The nanobody in this study was modelled against a patch where a helix lies beside a strand. The helix offered leucines, a tyrosine and a valine, interspersed with polar and positively charged side chains. The strand added a tyrosine, more greasy side chains and, near its start, an arginine next to an aspartate. The target was the DUF2794 domain-containing protein from Elstera, perhaps only one domain of it.

Target sequence: MTGLIHLSDFRPNRHRVTFNRAELQEILNLYSRRVSRGEWRDYAIDMGNGVAMFSIFRSSFELPLYSIVKRASGRQTDYVLMSGRQKLRQERSLAELLAYLDARALSLVK

Nothing here was measured in a laboratory: the structures were computed, and each effect was called from a structure prediction model's own confidence in the interface. Whether any of these designs really binds is unknown.

The first parent was this nanobody, whose predicted placement on the target was too uncertain for any contact to be read from it.

Starting binder: QVQLVETGGGLVQPGGSLRLSCTASGFTFKSHIVTWYRQAPGKQRELVAVILVAFGLTNYTDSVRGRFTISRDNTKNMVYLQMNSLKPEDTAVYYCNVRAAGSWGQGTQVTVSS

Backbone model:
Amino acid sequence: MTGLIHLSDFRPNRHRVTFNRAELQEILNLYSRRVSRGEWRDYAIDMGNGVAMFSIFRSSFELPLYSIVKRASGRQTDYVLMSGRQKLRQERSLAELLAYLDARALSLVK
Amino acid sequence: QVQLVETGGGLVQPGGSLRLSCTASGFTFKSHIVTWYRQAPGKQRELVAVILVAFGLTNYTDSVRGRFTISRDNTKNMVYLQMNSLKPEDTAVYYCNVRAAGSWGQGTQVTVSS
């Protein structure tokens, strides 16, 4: 009849979180405005372990100035703005998170 | 050491077209943002177009939107700037850049004159 089920026989589907094309376009639009002013110069995208991260670099690329983190939160998606290890803002809308970042970056340039 | 080379500039009449190319040695564009800048005599260098190469996503400064198209060919490791409906105001030295390059290339001269 049915035998024992070994744990090694299970391969659960891993949920991957990625930025979709519309999200990347929104991020690139903001990035382009800041690159034209010389404030941001490069990026990195990291994906895995239920998280996607878009990191933004200033005049030095050793440390990111900001990171936009997309993560699953139950059935919903959260977006987190990080600076180093500090969480600056958390929103359920990427547009709202980017509006916050845009306002913050403008204030710093003043 | 990353080196970028811009080619394809020249003299063209208003309304004409040119295609600029950006090539690299020792470097692959695929995982980077590549930016075209231009600098006219006596002016500051300004952004023209940007591409997120891995995904083909682009943006442009307002003065060239609809006339210029940035694109890439990952199999040839090249980035292009197609310039249509050229105006005298587009006259400048054009540069491509990535952060990894560390310095500007020589650029390529575009001159739009009747």

The first mutant carried Asn59Leu, late in the binder's second loop (CDR2). What Asn59 touched in the parent was unclear. The Asn59Leu variant was predicted to engage the target less strongly than the parent did, and was dropped. Its placement was also unreliable. Leucine cannot form the side-chain hydrogen bonds that asparagine can, which may have counted against it.

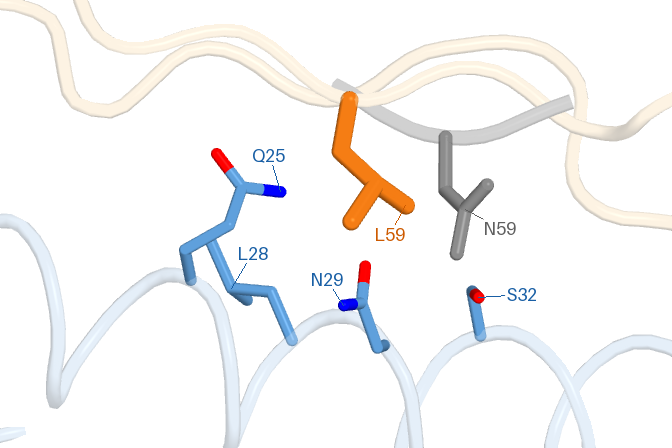
Asn59Leu in close-up, with the old side chain in gray, the new one in orange and the target's Gln25, Leu28, Asn29 and Ser32 in blue. Dashes in these pictures mark polar contacts in a single prediction; the discussion ignores those that don't recur across predictions.

The second mutant combined Ser31Phe and His32Leu, in the first loop (CDR1), with Leu57Asp in CDR2. The parent's contacts at all three positions were unknown. Grafting the trio onto the parent was predicted to loosen its grip on the target, and the parent stood. No dependable contacts emerged, and the three effects could not be separated.

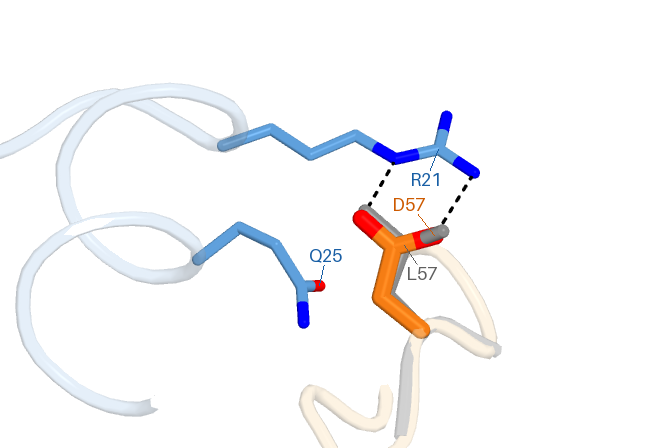
Leu57Asp near the target's Arg21 and Gln25, with the old binder laid onto the new pose.

Another mutant changed three CDR2 residues, Val50Glu, Phe55Tyr and Gly56Leu, again with no readable contacts beforehand. For this variant, predicted affinity relative to the parent fell, and none of the edits was kept. The new pose was no clearer. Glu50 put a negative charge where a small greasy side chain had been, a possible but unisolated cause.

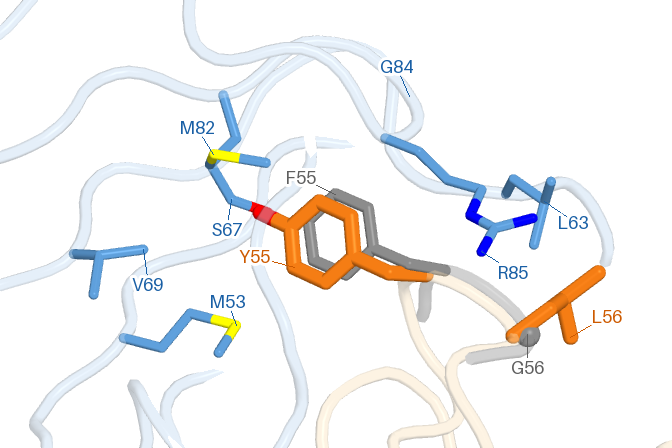
Phe55Tyr and Gly56Leu, with the old binder laid onto the new pose, near the target's Met53, Leu63, Ser67, Val69, Met82, Gly84 and Arg85.

His32Val in CDR1 was then joined to Leu52Lys and Phe55Leu in CDR2. The roles of the old residues were still unresolved. The expected effect on affinity was detrimental, so the parent remained. The mutant's contacts were equally uncertain. Lys52 brought charge and Leu55 gave up an aromatic ring, but the result did not show which edit mattered.

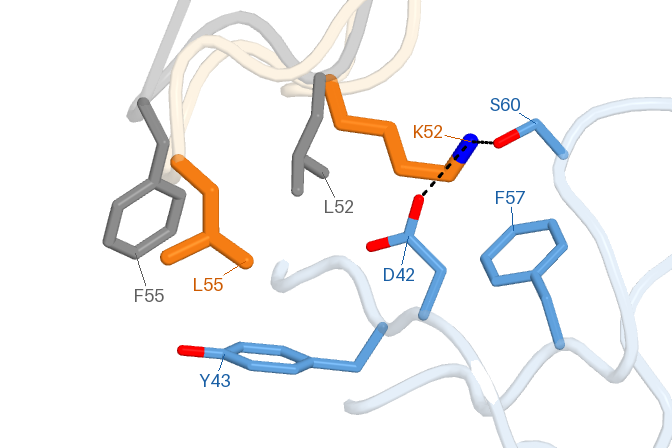
Leu52Lys and Phe55Leu, with the old binder laid onto the new pose, near the target's Asp42, Tyr43, Phe57 and Ser60.

Leu57Asp was next made alone, the parent's Leu57 still having no defined partner. When introduced into this binder, it was predicted to impair binding to the target, and it was not retained. The pose stayed unreliable, but this single edit showed that Asp57 was predicted to be unfavorable by itself. A likely reason is the exchange of a greasy side chain for a charged one.

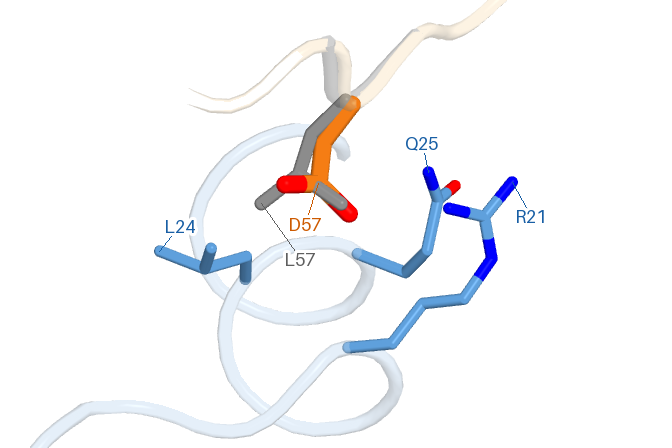
Leu57Asp near the target's Arg21, Leu24 and Gln25, with the old binder laid onto the new pose.

In CDR1, Ile33Trp replaced a medium-sized greasy side chain whose surroundings were not yet known. For this variant, the interface with the target was predicted to bind worse, and Ile33 was restored. No trustworthy contacts accompanied the change. Since both residues are greasy, tryptophan's much greater bulk is the likelier problem.

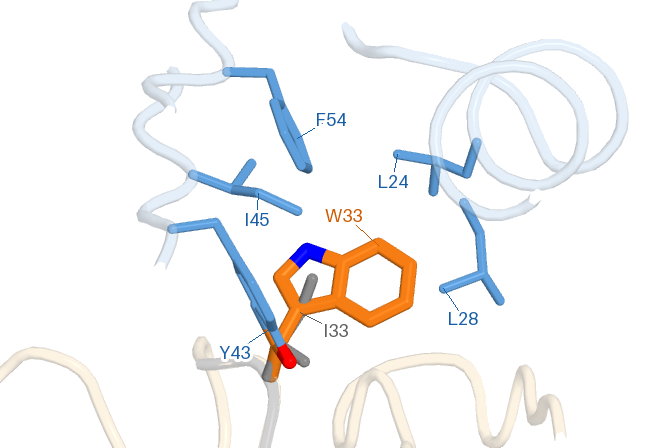
Ile33Trp near the target's Leu24, Leu28, Tyr43, Ile45 and Phe54, with the old binder laid onto the new pose.

Leu57Arg tested a long, positively charged side chain at position 57, where the parent's contacts were unresolved. The mutant was predicted to engage the target less strongly than the parent did, and was set aside. Its pose was also uncertain. Asp57 and Arg57 carry opposite charges, yet both were predicted to be unfavorable, which suggests that losing a greasy side chain mattered more than the sign of the charge.

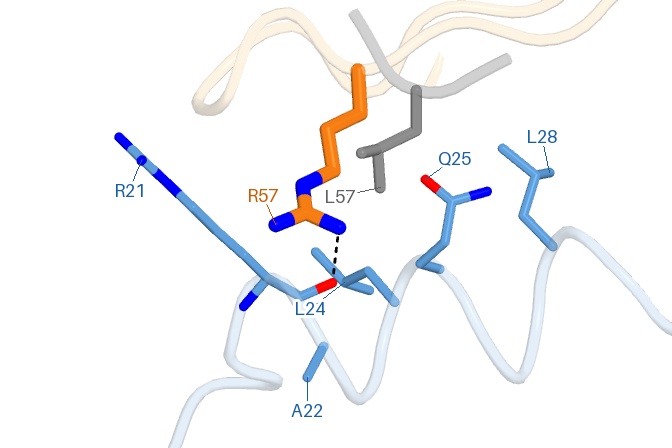
Leu57Arg near the target's Arg21, Ala22, Leu24, Gln25 and Leu28.

One mutant spanned all three loops: Ile33Leu in CDR1, Leu57His in CDR2 and Arg99His in the third loop (CDR3). None of the old residues had a contact that could be trusted. Grafting the three edits onto the parent was predicted to loosen its grip on the target, and they were discarded. The new contacts were no better defined, so no single edit could be blamed.

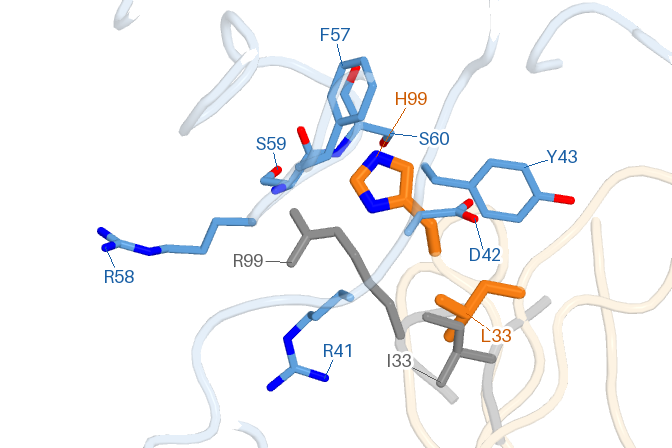
Arg99His and Ile33Leu near the target's Arg41, Asp42, Tyr43, Phe57, Arg58, Ser59 and Ser60.

Leu57Ile swapped one greasy side chain for another of the same size but different branching. Leu57 had no reliably placed partner. For this variant, predicted affinity relative to the parent rose, and Ile57 became part of the new parent. The pose was now clear enough to read: Ile57 lay against the target's Arg21, Leu24, Gln25 and Leu28. Its branched shape probably suited this largely greasy stretch of helix.

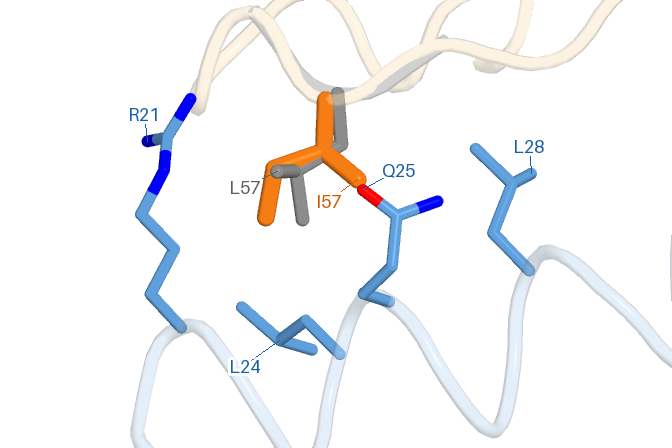
Leu57Ile near the target's Arg21, Leu24, Gln25 and Leu28.

The next mutant joined Val53Gly and Thr58Asp in CDR2 to Arg99Pro in CDR3. In the parent, Val53 only grazed the target's Tyr43, while the backbone of Thr58 hydrogen-bonded to Gln25. Arg99 lay against Arg41, Asp42, Phe57 and Ser60, formed a salt bridge with Asp42, and hydrogen-bonded to Ser60 through both its backbone and its side chain. The expected effect on affinity was strongly detrimental, and the parent was kept. No dependable pose survived, so the contacts could not show which edit was responsible.

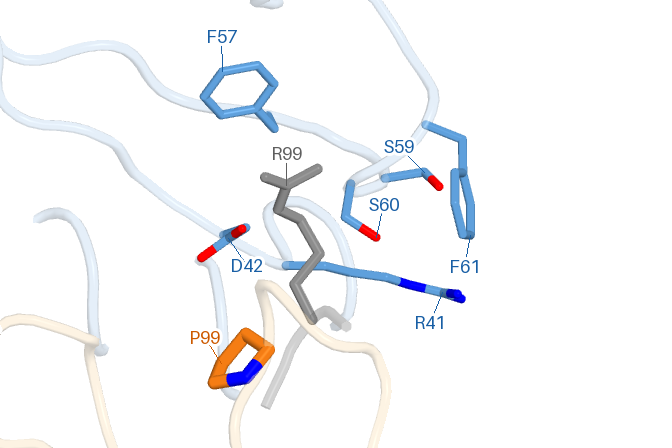
Arg99Pro near the target's Arg41, Asp42, Phe57, Ser59, Ser60 and Phe61.

Val50Ile and Gly56Ala, in CDR2, were combined with Arg99Gln in CDR3. Val50 touched Leu28, Gly56 made slight contact with Arg21, and Arg99 had the contacts just described. When introduced together, these edits were predicted to improve binding to the target, and all three entered the parent. Ile50 now reached Tyr31 and Ser32 as well as Leu28, while Ala56 changed little. Gln99 kept contact with Arg41 and Asp42 but lost the salt bridge and the bonds to Ser60, and the binder's Leu47 left the target's Val35. The slightly larger Ile50 may have helped, though it was not tested alone.

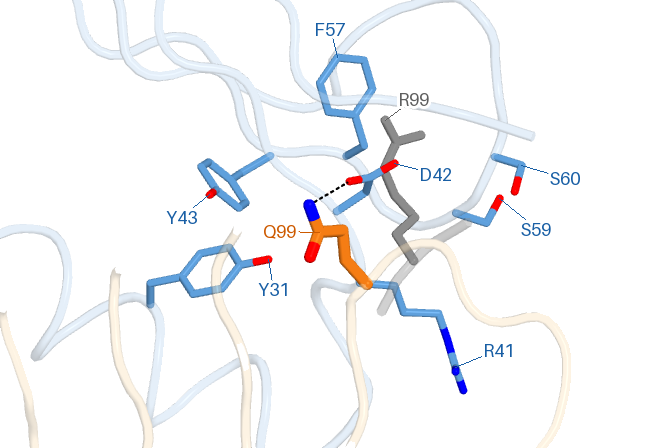
Arg99Gln near the target's Tyr31, Arg41, Asp42, Tyr43, Phe57, Ser59 and Ser60.

Ser31Gly in CDR1 was made with Ile57Leu in CDR2 and Gln99Arg in CDR3. Ser31 rested on the target's Leu4 and its backbone hydrogen-bonded to Tyr43; Ile57 and Gln99 had the contacts already given. For this variant, the interface with the target was predicted to bind worse, and the edits were rejected. Gly31 barely met Ile5, and Leu57 lost Leu28. Arg99 regained the salt bridge with Asp42 and bonded to the backbone of Tyr43, while Ile33 gained Phe54. The losses at positions 31 and 57 may have outweighed these gains, but the edits were not separated.

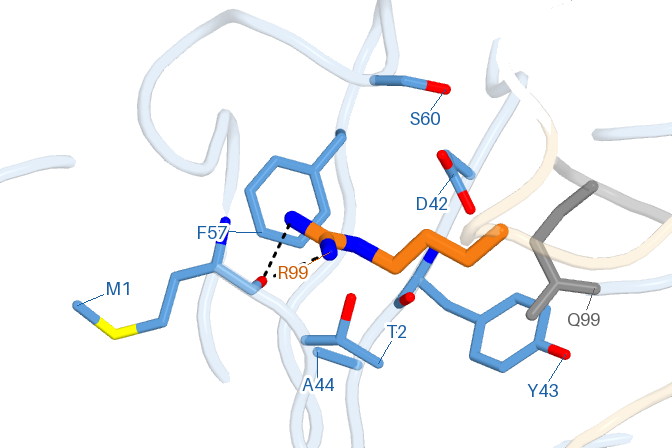
Gln99Arg near the target's Met1, Thr2, Asp42, Tyr43, Ala44, Phe57 and Ser60.

Leu52Phe placed an aromatic ring in the middle of CDR2, where Leu52 had touched the target's Leu24, Leu28, Tyr43 and Ile45. The mutant was predicted to engage the target less strongly than the parent did, and Leu52 was kept. Phe52 held the three aliphatic neighbors but lost Tyr43. Gln99 gained a side-chain bond to the backbone of Tyr43 and gave up its packing against Arg41. The larger ring probably fitted less well.

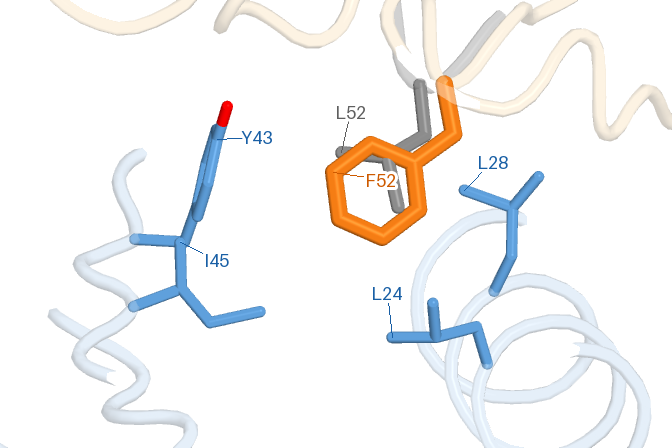
Leu52Phe near the target's Leu24, Leu28, Tyr43 and Ile45.

His32Lys changed a CDR1 residue that had rested on the target's Leu4. Grafting it onto the parent was predicted to improve its grip on the target greatly, and Lys32 was carried forward. The new side chain formed a salt bridge with Asp42, and this pairing of opposite charges is the likely reason. Nearby, the binder's Tyr37 took over from its Leu47 against the target's Ser36, and Gln99 exchanged its contact with Asp42 for a side-chain bond to the backbone of Val35.

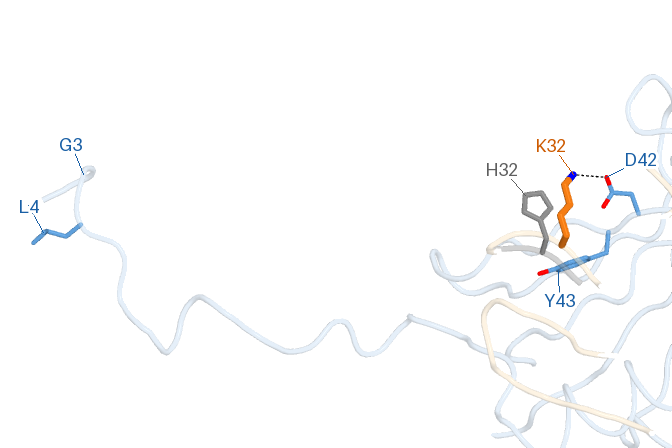
His32Lys near the target's Gly3, Leu4, Asp42 and Tyr43.

Ile57Lys returned to the CDR2 residue lying over Arg21, Leu24, Gln25 and Leu28. For this variant, predicted affinity relative to the parent fell sharply, and Ile57 stayed. The reliable pose was lost, leaving no contacts to compare. As with Asp57 and Arg57, a charged side chain was probably a poor replacement for a greasy one here.

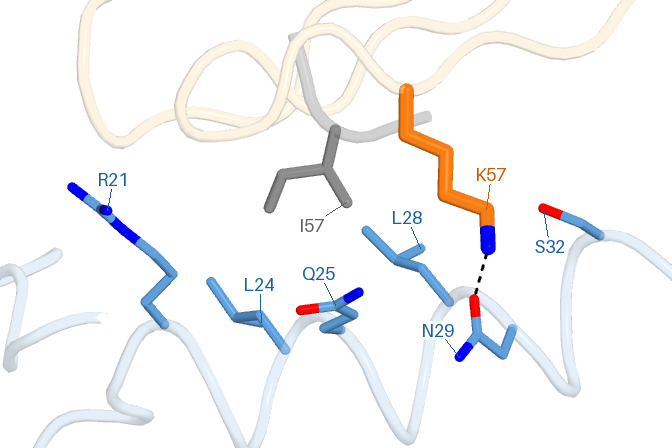
Ile57Lys near the target's Arg21, Leu24, Gln25, Leu28, Asn29 and Ser32.

Leu52Ile tested a branched side chain of equal size at position 52, where Leu52 now touched Leu24, Leu28 and Tyr43. The expected effect on affinity was detrimental, and the parent was unchanged. Ile52 kept Leu28 and Tyr43 but lost Leu24, so its different shape probably covered the helix less completely.

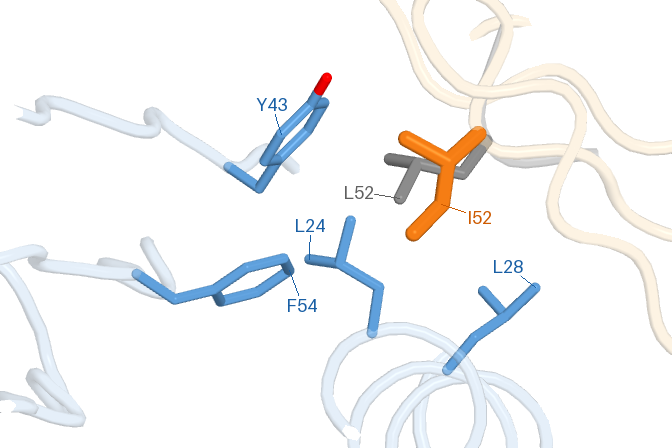
Leu52Ile near the target's Leu24, Leu28, Tyr43 and Phe54.

Ile50Met put a longer, more flexible side chain where Ile50 touched Leu28 and Ser32. When introduced into this binder, it was predicted to impair binding to the target severely, and it was abandoned. Met50 actually touched more of the helix, adding Tyr31 and Val35, and Leu47 regained Ser36. Elsewhere, however, Lys32 lost its salt bridge with Asp42, Leu52 lost Tyr43, and Gln99 lost its bond to the backbone of Val35. The broken salt bridge is a plausible main cost.

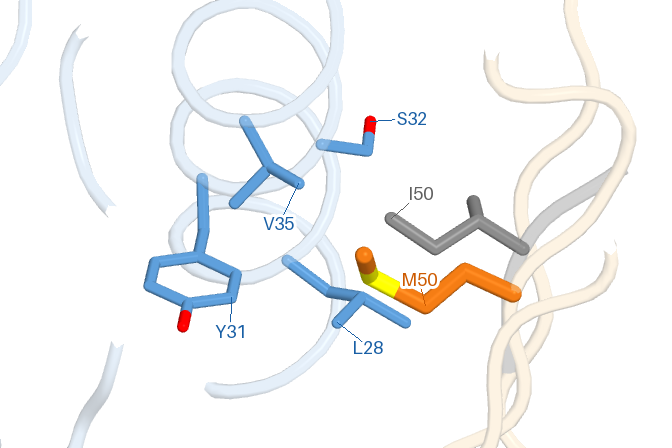
Ile50Met near the target's Leu28, Tyr31, Ser32 and Val35.

Ile50Leu, Phe55Ile and Ile57Leu were made together in CDR2. Ile50 and Ile57 had the contacts already described; Phe55 lay against Leu24, Ile45 and Met47, and its backbone hydrogen-bonded to Arg21. For this variant, the interface with the target was predicted to bind much worse, and the parent was retained. No reliable contacts remained. All three replacements were greasy, so greasiness alone was evidently not enough, but the individual effects were not resolved.

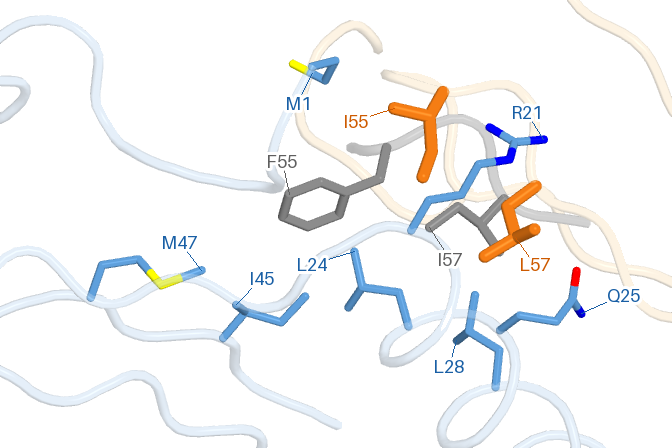
Ile57Leu and Phe55Ile near the target's Met1, Arg21, Leu24, Gln25, Leu28, Ile45 and Met47.

The best design overall was therefore the parent carrying His32Lys, Val50Ile, Gly56Ala, Leu57Ile and Arg99Gln. It was predicted to bind far more strongly than the starting binder, with a confidently placed interface.

Best binder: QVQLVETGGGLVQPGGSLRLSCTASGFTFKSKIVTWYRQAPGKQRELVAIILVAFAITNYTDSVRGRFTISRDNTKNMVYLQMNSLKPEDTAVYYCNVQAAGSWGQGTQVTVSS

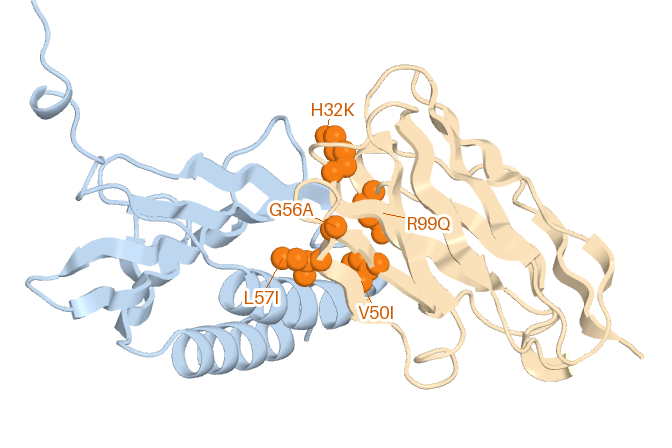
The whole final complex, with the target in pale blue, the binder in pale orange and the side chains that differ from the start as orange spheres.

In this model, CDR2 carried most of the interface. The predictions favored isoleucine at 57, against the helix at Arg21, Leu24, Gln25 and Leu28. Aspartate, arginine and lysine were each predicted to be unfavorable there as single edits; histidine was tried only in company. Leucine at 52, over Leu24, Leu28 and Tyr43, was preferred to both phenylalanine and isoleucine. At 50, isoleucine was favored over methionine, while its advantage over valine or leucine rested on combined edits. Phe55 spanned Leu24, Ile45 and Met47, and keeping its aromatic ring looked prudent, though its replacements were never tested alone.

Polar contacts completed the surface. A positive charge at 32 suited Asp42, and lysine there brought a large predicted gain. Asn59, whose side chain hydrogen-bonded to Asn29 and Ser32, was favored over leucine. The backbone of Thr58 bonded to Gln25, and that of Ala100 to the backbone of Arg41. In CDR1, Ile33 met Leu28, Tyr31 and Tyr43, and the predictions disfavored tryptophan there.

Position 99 calls for more caution. Glutamine was part of the best design, touching Arg41 and bonding to the backbone of Val35, but every edit there came with others. What the predictions favor, then, is a well-shaped greasy CDR2 against the helix and a positive charge facing Asp42. They advise against charge at 57, and they give no support to the idea that a bigger side chain, or one with more contacts, is enough to raise predicted affinity.